The binder covers a surface built around one strand of its target, the bacterial UPF0235 protein GX659_03485, together with the loops at either end, a nearby helix and a patch close to the N terminus. The binder is a nanobody of 113 residues, numbered sequentially rather than by an antibody scheme.

Target sequence: MDLNFRKTSDGIVLNCRVTPRAKKSAIKGERLGVLQVALNAPPVDGKANEELIRLLSKSTGIPKSRILIIKGLAGRDKSVLFQGVTEKDLVFK

Starting nanobody: DVQLQASGGGSVQAGGSLRLSCVASQNILSAKIPGWYRQVPGSQRERVALIGDYNAQYAGSVEGRFTISRDNAKNSIYLQMNNLKPEDSAVYYCRAKGSSEYWGQGTQVTVSS

Predicted structure:
């Protein structure tokens, strides 16, 4: 995967494009440096955001407490910070 | 230029609570990663909490005791500090991070046993 990682003093930022209401939550790949994510969750009441954090945590092994959605509260385009890791640690299974 | 004004520090006994406030001079907190850091003399500034659009992150030493929050209409972030311990004594700084980094003036928190 050729993801566009941004290094910051707080960790690594990447962009995601989410598709809610999927039958199965999964990492679908990459498009133009943006992680493509299907979520088995409705896009209401923070349910998609919680499922995104759960899936990213499961896929990378990084605890949920180190995953911050910094931008994209209500939209499909998200910016996500992974704290205390390097690009080498950010592997999606 | 953006200015951040931190306030709400003081002295409390262990087990007490304090609420810190940080007000920005412009509406930039929604576009940057706001947070709280702290520093004791002779040590590096350490991250206490960051807040994003949806959720927050905490240093392990404060998780469950501290809560960061924001009010974008007032250009403010807050840090509610409960069950304070002597090791929480420090100068607390608010920060906003984007392409530029903005720091508030510190506010002293002193927790006595």
């Amino acid at each position: 995967m050729d993801l566009n990682f941004r290094k910051t003093s707080d960790g690594i930022v990447l962009n995601c494009r989410v598709t809610p209401r999927a039958k199965k939550s999964a990492i679908k790949g990459e498009r133009l440096g943006v992680l493509q994510v299907a979520l088995n969750a409705p896009p209401v009441d923070g349910k998609a955001n919680e499922e995104l954090i759960r899936l990213l945590s499961k896929s990378t092994g990084i605890p949920k407490s180190r995953i911050l959605i910094i931008k994209g509260l209500a939209g499909r385009d998200k910016s996500v910070l992974f704290q205390g890791v390097t690009e080498k640690d950010l592997v999606f299974k | 230029d953006v200015q951040l004004q931190a306030s709400g520090g003081g002295s409390v006994q262990a087990g007490g609570s304090l609420r810190l406030s940080c007000v920005a001079s412009q509406n930039i907190l929604s576009a940057k990663i706001p947070g709280w850091y702290r520093q004791v003399p002779g040590s590096q500034r350490e991250r206490v909490a960051l807040i994003g659009d949806y959720n927050a992150q905490y240093a392990g030493s404060v998780e469950g005791r501290f809560t960061i929050s924001r009010d974008n209409a007032k250009n403010s972030i807050y840090l509610q500090m409960n069950n304070l311990k002597p090791e929480d004594s420090a100068v607390y700084y608010c920060r906003a991070k984007g392409s530029s980094e903005y720091w508030g003036q510190g506010t002293q928190v002193t927790v006595s046993s």

The nanobody's CDR2 lies along the target strand from Ile67 to Lys71, while framework and CDR3 residues meet target Asp10. All structures and binding effects here are model predictions, and experiments might show something different. Each mutant is made from the baseline, the best design up to that point, and compared with it.

## Mutant 1: N55D

Asn55 in CDR2 hydrogen-bonds to the backbone of target Ile67 and Ile69 and rests against Leu68. With aspartate in its place, the nanobody is predicted to bind far worse, and the substitution is dropped. The mutant cannot be placed reliably on the target. Asparagine both donates and accepts hydrogen bonds, whereas charged aspartate only accepts, so it probably cannot satisfy the same backbone groups.

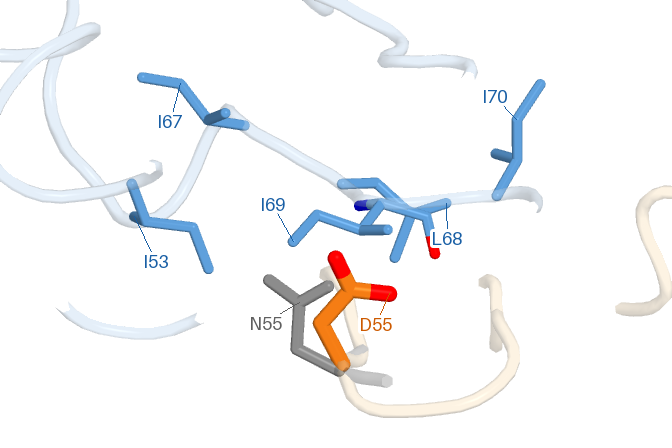
N55D laid onto the baseline pose near target Ile67, Leu68 and Ile69, with the old side chain gray, the new one orange and target residues blue. These views use one predicted model apiece and draw its polar contacts as dashes; the text counts only contacts that most of the models share.

## Mutant 2: Y54P

Tyr54 in CDR2 lies against target Gly46, Asn49, Glu50, Ile53, Ile69 and Leu73. It hydrogen-bonds to Glu50 and the Gly46 backbone, and its main chain pairs with that of Ile69. Proline is predicted to be severely damaging and is not kept. No dependable complex emerges, plausibly because proline removes the large aromatic surface and also constrains the loop.

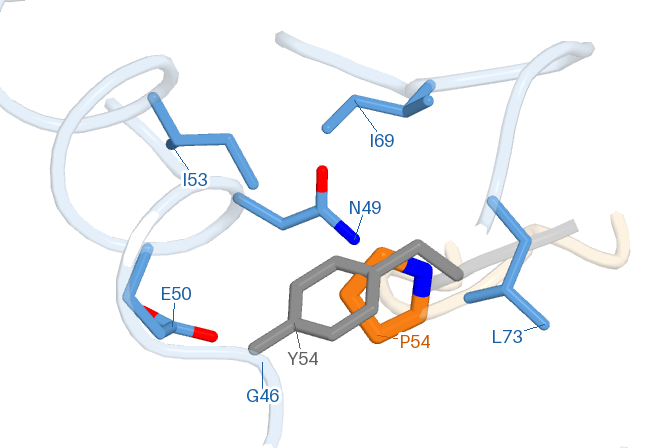
Y54P laid onto the baseline pose among target Gly46, Asn49, Glu50, Ile53, Ile69 and Leu73.

## Mutant 3: A31F and K32D

Neither Ala31 nor Lys32 in CDR1 has a lasting contact with the target. Together, the substitutions are predicted to strengthen binding, and both enter the baseline. Asp32 forms a salt bridge with target Arg6, while Phe31 only grazes target Lys71. Reversing a positive charge near an arginine is an attractive explanation, but neither substitution is tested alone, so the credit belongs to the pair.

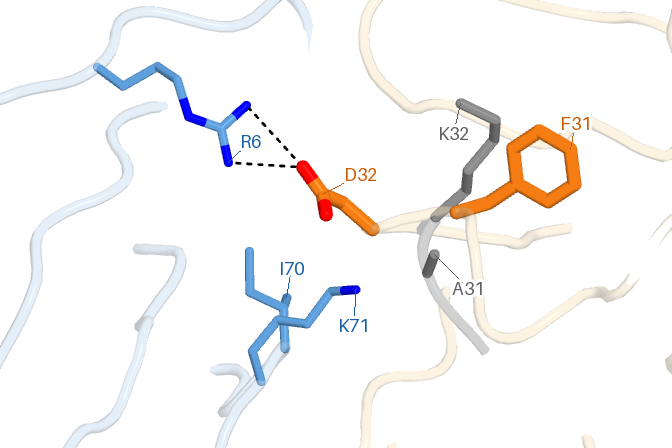
A31F and K32D with target Arg6, Ile70 and Lys71.

## Mutant 4: R95Y

Arg95 in CDR3 makes a salt bridge with target Asp10. Predicted affinity falls when it becomes tyrosine, so arginine stays. Tyr95 hydrogen-bonds to target Ser9 and Asp10, and new bonds link binder Glu101 to Ser9 and binder Phe31 to Lys71 through the backbone. These additions apparently do not repay the loss of a charged partner for Asp10.

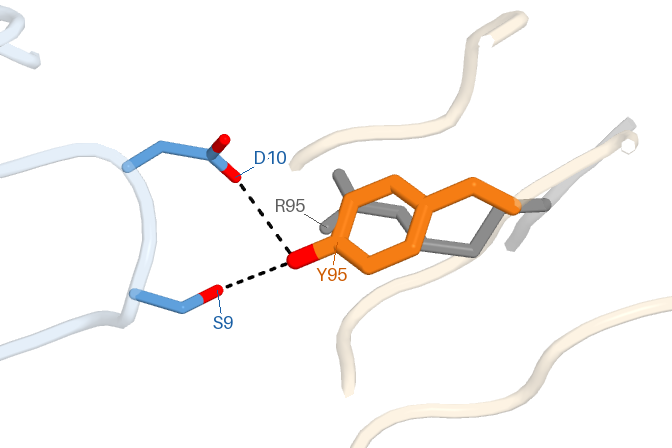
R95Y beside target Ser9 and Asp10.

## Mutant 5: D53F

Asp53 in CDR2 pairs its main chain with target Ile69 and Ile70, touches Ile70, Lys71 and Leu73, and hydrogen-bonds to the Gly72 backbone. Phenylalanine is predicted to diminish binding sharply and is discarded.

Phe53 still pairs with Ile69 and touches Lys71 and Gly72, but the bonds to Ile70 and Gly72 disappear. Binder Tyr54 also loses its Ile69 pairing and its Leu73 contact, although binder Gln57 gains a bond to the Ile67 backbone. A bulky ring with no hydrogen-bond acceptor seems to unsettle the loop's fit along the strand.

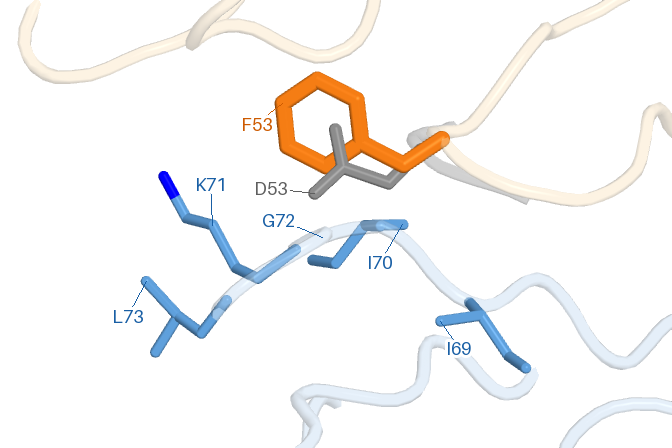
D53F along target residues Ile69 to Leu73.

## Mutant 6: Q57Y

In the baseline, Gln57 of CDR2 rests against target Arg66 and Gln83. The tyrosine mutant is predicted to bind better and becomes the new baseline. Tyr57 touches only Gln83, binder Arg47 loses its own contact with that residue, and binder Glu101 gains a hydrogen bond to target Ser9. A less polar side chain may suit the site, but the contacts do not clearly explain the gain.

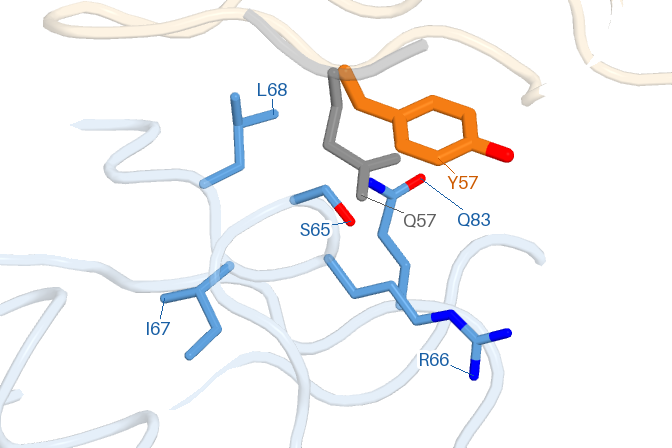
Q57Y near target Arg66, Leu68 and Gln83.

## Mutant 7: D53E

This substitution lengthens binder Asp53, which lies along target Ile69 to Leu73, by one carbon. It is predicted to be tolerated, without a clear advantage, and the baseline keeps aspartate. Glu53 retains the Ile69 pairing, loses that with Ile70, and hydrogen-bonds to the backbone of both Gly72 and Leu73. Unlike phenylalanine, it preserves a carboxylate, which is probably what this target loop needs.

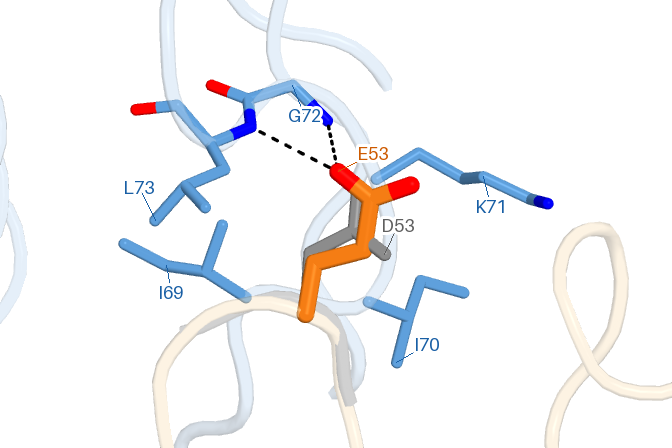
D53E with target Ile69, Ile70, Lys71, Gly72 and Leu73.

## Mutant 8: D32P and D53Y

Binder Asp32 forms the salt bridge with target Arg6 and touches Ile70, while binder Asp53 pairs with the strand and bonds to Gly72. Replacing both is predicted to weaken binding greatly, and neither substitution is retained. The mutant has no trustworthy bound structure. An aromatic residue at position 53 has already fared badly, but the lost salt bridge or a stiffened CDR1 could also contribute.

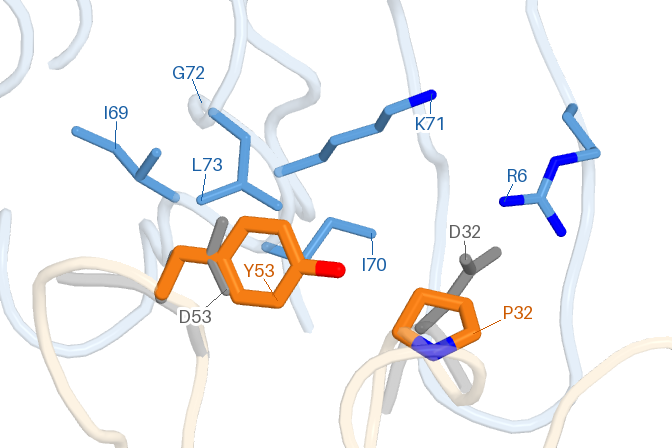
D32P and D53Y near target Arg6 and Ile69 to Leu73.

## Mutant 9: L29T

Leu29 in CDR1 reaches target Lys71 through a backbone hydrogen bond. Threonine leaves predicted affinity about level and is not adopted. Thr29 makes the same bond, as is reasonable for a contact that does not use the binder's side chain.

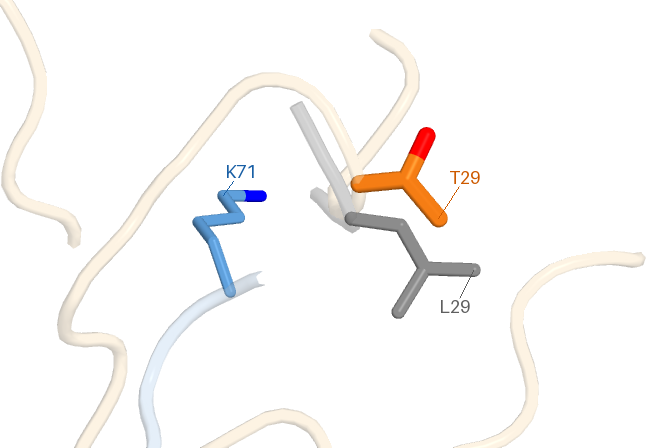
L29T beside target Lys71.

## Mutant 10: G52L

Gly52 in CDR2 lightly brushes target Leu68, Ile69 and Ile70. Predicted affinity falls steeply with leucine, so glycine remains. The mutant finds no convincing position on the target. There may be no room for a large side chain so close to the strand, or the loop may need glycine's backbone freedom.

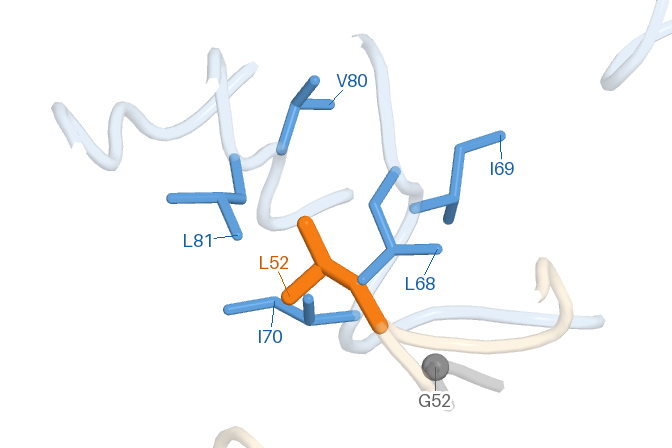
G52L laid onto the baseline pose near target Leu68, Ile69, Ile70, Val80 and Leu81.

## Mutant 11: Y57L

Binder Tyr57 contacts only target Gln83. Leucine is predicted to boost binding and is carried into the baseline. Leu57 nestles against target Ser65, Arg66, Ile67, Leu68 and Gln83, suggesting that a compact, branched side chain fits here more closely than a ring. The gain comes even though binder Tyr54 loses its hydrogen bond to Glu50 and its main-chain pairing with Ile69.

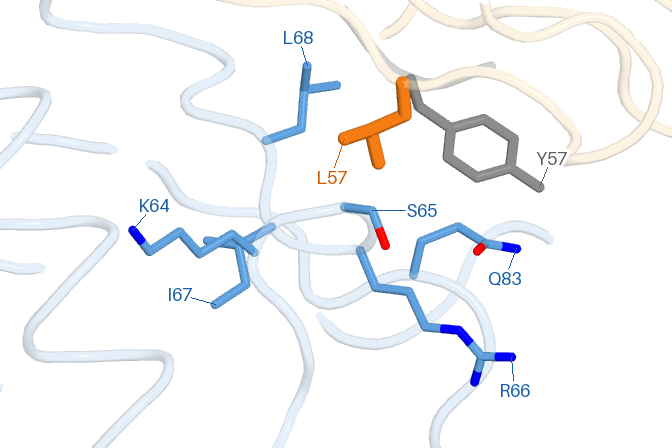
Y57L among target residues Lys64 to Leu68 and Gln83.

## Mutant 12: D53E

Glutamate again replaces binder Asp53 along target Ile69 to Leu73, now with Leu57 present. The mutant is predicted to bind about as well as the baseline, which stays unchanged. Glu53 keeps both main-chain pairings and bonds to the Gly72 and Leu73 backbone, while binder Leu29 loses its bond to Lys71. Either acidic side chain appears to serve.

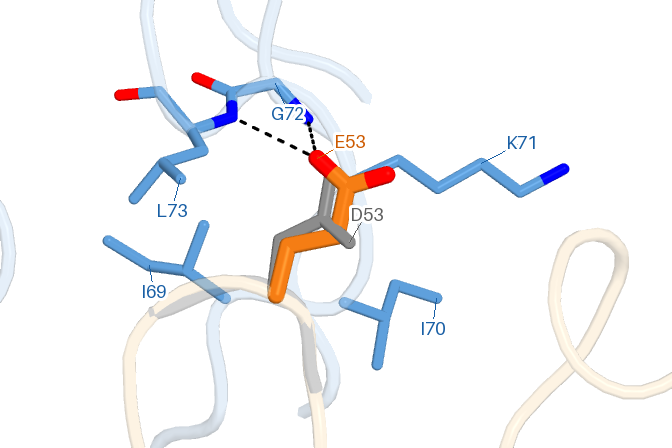
D53E in the Leu57 background, with target Ile69 to Leu73.

## Mutant 13: L29T

Binder Leu29 still makes its backbone bond to target Lys71 in the current baseline. Threonine is again predicted to be neutral, and leucine stays. The bond persists, supporting the idea that this side chain contributes little.

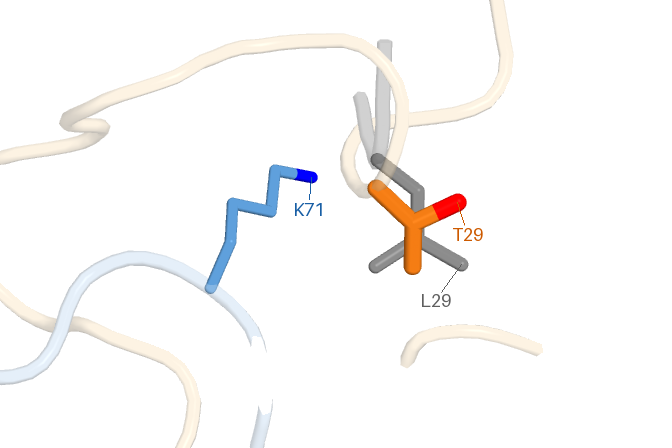
L29T in the Leu57 background, with target Lys71.

## Mutant 14: A56L

Ala56 in CDR2 makes only a glancing contact with target Leu68. Leucine is predicted to be highly damaging and is rejected. Leu56 touches Leu68 no more firmly, and its neighbour Leu57 loses contact with target Ser65 and Ile67. The added bulk probably shifts the loop, spoiling the fit next door.

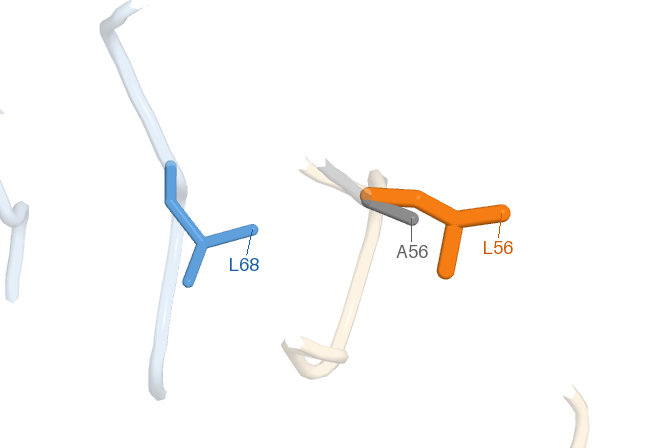
A56L beside target Leu68.

## Mutant 15: D53E and Y54F

Binder Asp53 lies along target Ile69 to Leu73. Binder Tyr54 bonds to the target Gly46 backbone and touches Gly46, Asn49, Ile53, Ile69 and Leu73. The double substitution is predicted to be tolerated but brings no gain, so it is not kept.

Glu53 behaves as in mutant 12, and the bond from binder Leu29 again disappears. Phe54 gives up the Gly46 hydrogen bond but keeps the ring contacts and adds Glu50. Since D53E alone is neutral, the tyrosine hydroxyl appears dispensable.

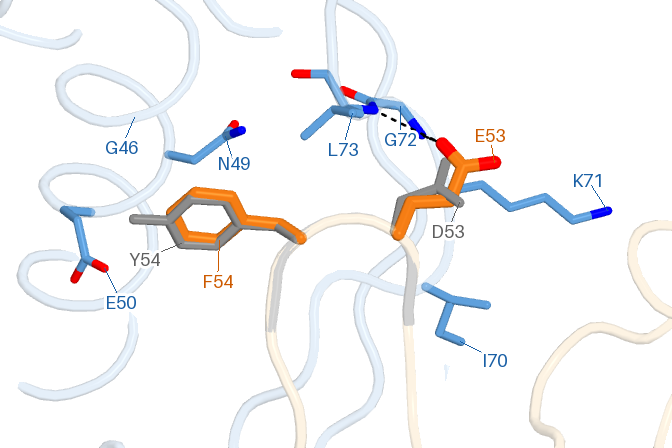
D53E and Y54F with target Gly46, Asn49, Glu50 and Ile70 to Leu73.

## Mutant 16: K97G

Lys97 in CDR3 leans on target Thr8. Predicted affinity hardly moves with glycine, and the baseline keeps lysine. Gly97 has no persistent target contact, and binder Leu29 loses its bond to Lys71, so both interactions seem peripheral.

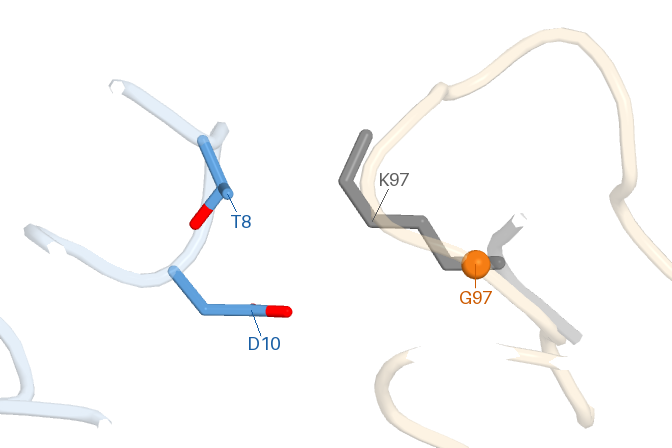
K97G near target Thr8 and Asp10.

## Mutant 17: Y54N

The ring of binder Tyr54 spans target Gly46, Asn49, Ile53, Ile69 and Leu73. Asparagine is predicted to weaken binding markedly and is set aside. Asn54 hydrogen-bonds to Asn49, restores the main-chain pairing with Ile69 and still touches Leu73, but it no longer reaches Gly46 or Ile53. Taken with the proline and phenylalanine mutants, this suggests that filling the site with a ring of aromatic size matters more than adding hydrogen bonds.

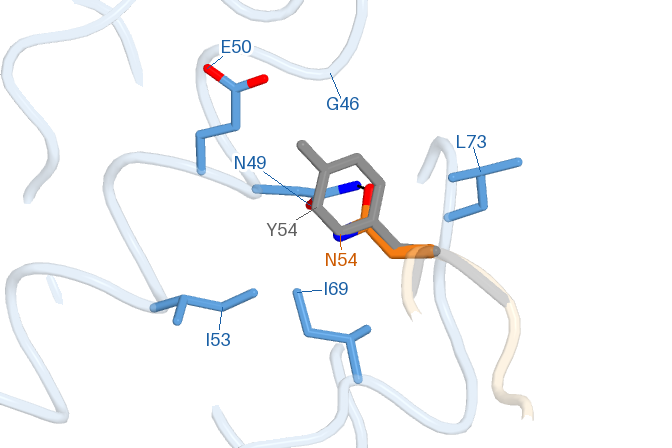
Y54N among target Gly46, Asn49, Glu50, Ile53, Ile69 and Leu73.

## Mutant 18: L50F

Leu50 in CDR2 sits against target Asp10. Phenylalanine is predicted to leave binding essentially unchanged and is not adopted. Phe50 keeps that contact and also reaches target Leu81, so there seems to be room for a ring but little reward for it.

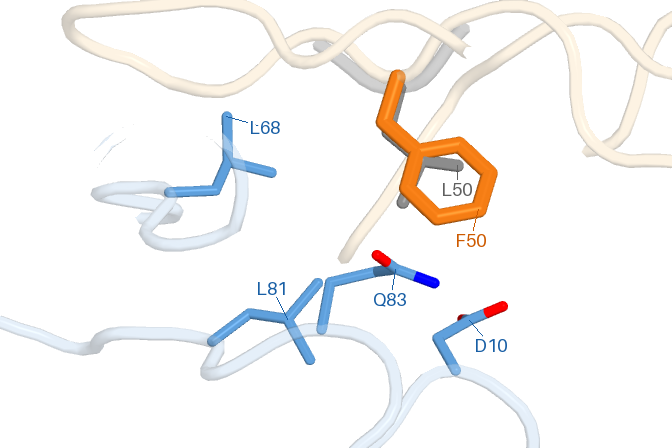
L50F with target Asp10, Leu68, Leu81 and Gln83.

## What the target wants from a binder

The best design overall is mutant 11, which carries A31F, K32D and Q57L and is predicted to bind far better than the starting nanobody. Its interface is modelled with confidence.

Final sequence: DVQLQASGGGSVQAGGSLRLSCVASQNILSFDIPGWYRQVPGSQRERVALIGDYNALYAGSVEGRFTISRDNAKNSIYLQMNNLKPEDSAVYYCRAKGSSEYWGQGTQVTVSS

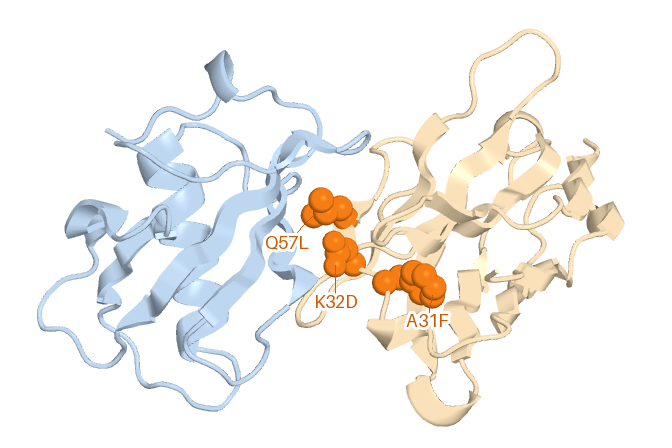
The whole final complex, with the target pale blue, the binder pale orange and side chains that differ from the start shown as orange spheres.

The predictions favor a CDR2 that fits closely along the target strand. That means glycine at binder position 52, aspartate or glutamate at 53 for the Gly72 backbone, and an aromatic ring at 54 between the helix and Ile69. It continues with asparagine at 55 for the strand's backbone, a small residue at 56, and leucine at 57 against Ser65 to Leu68 and Gln83.

Around this core, they favor complementary charges: binder Arg95 for target Asp10, and binder Asp32 for target Arg6, although the benefit of Asp32 is seen only together with Phe31. Binder positions 29, 50 and 97 accept the substitutions tried. The predictions argue against bulk at 52 or 56, an aromatic ring at 53, proline or a small polar residue at 54, an acid at 55, and trading the salt bridge at 95 for neutral hydrogen bonds.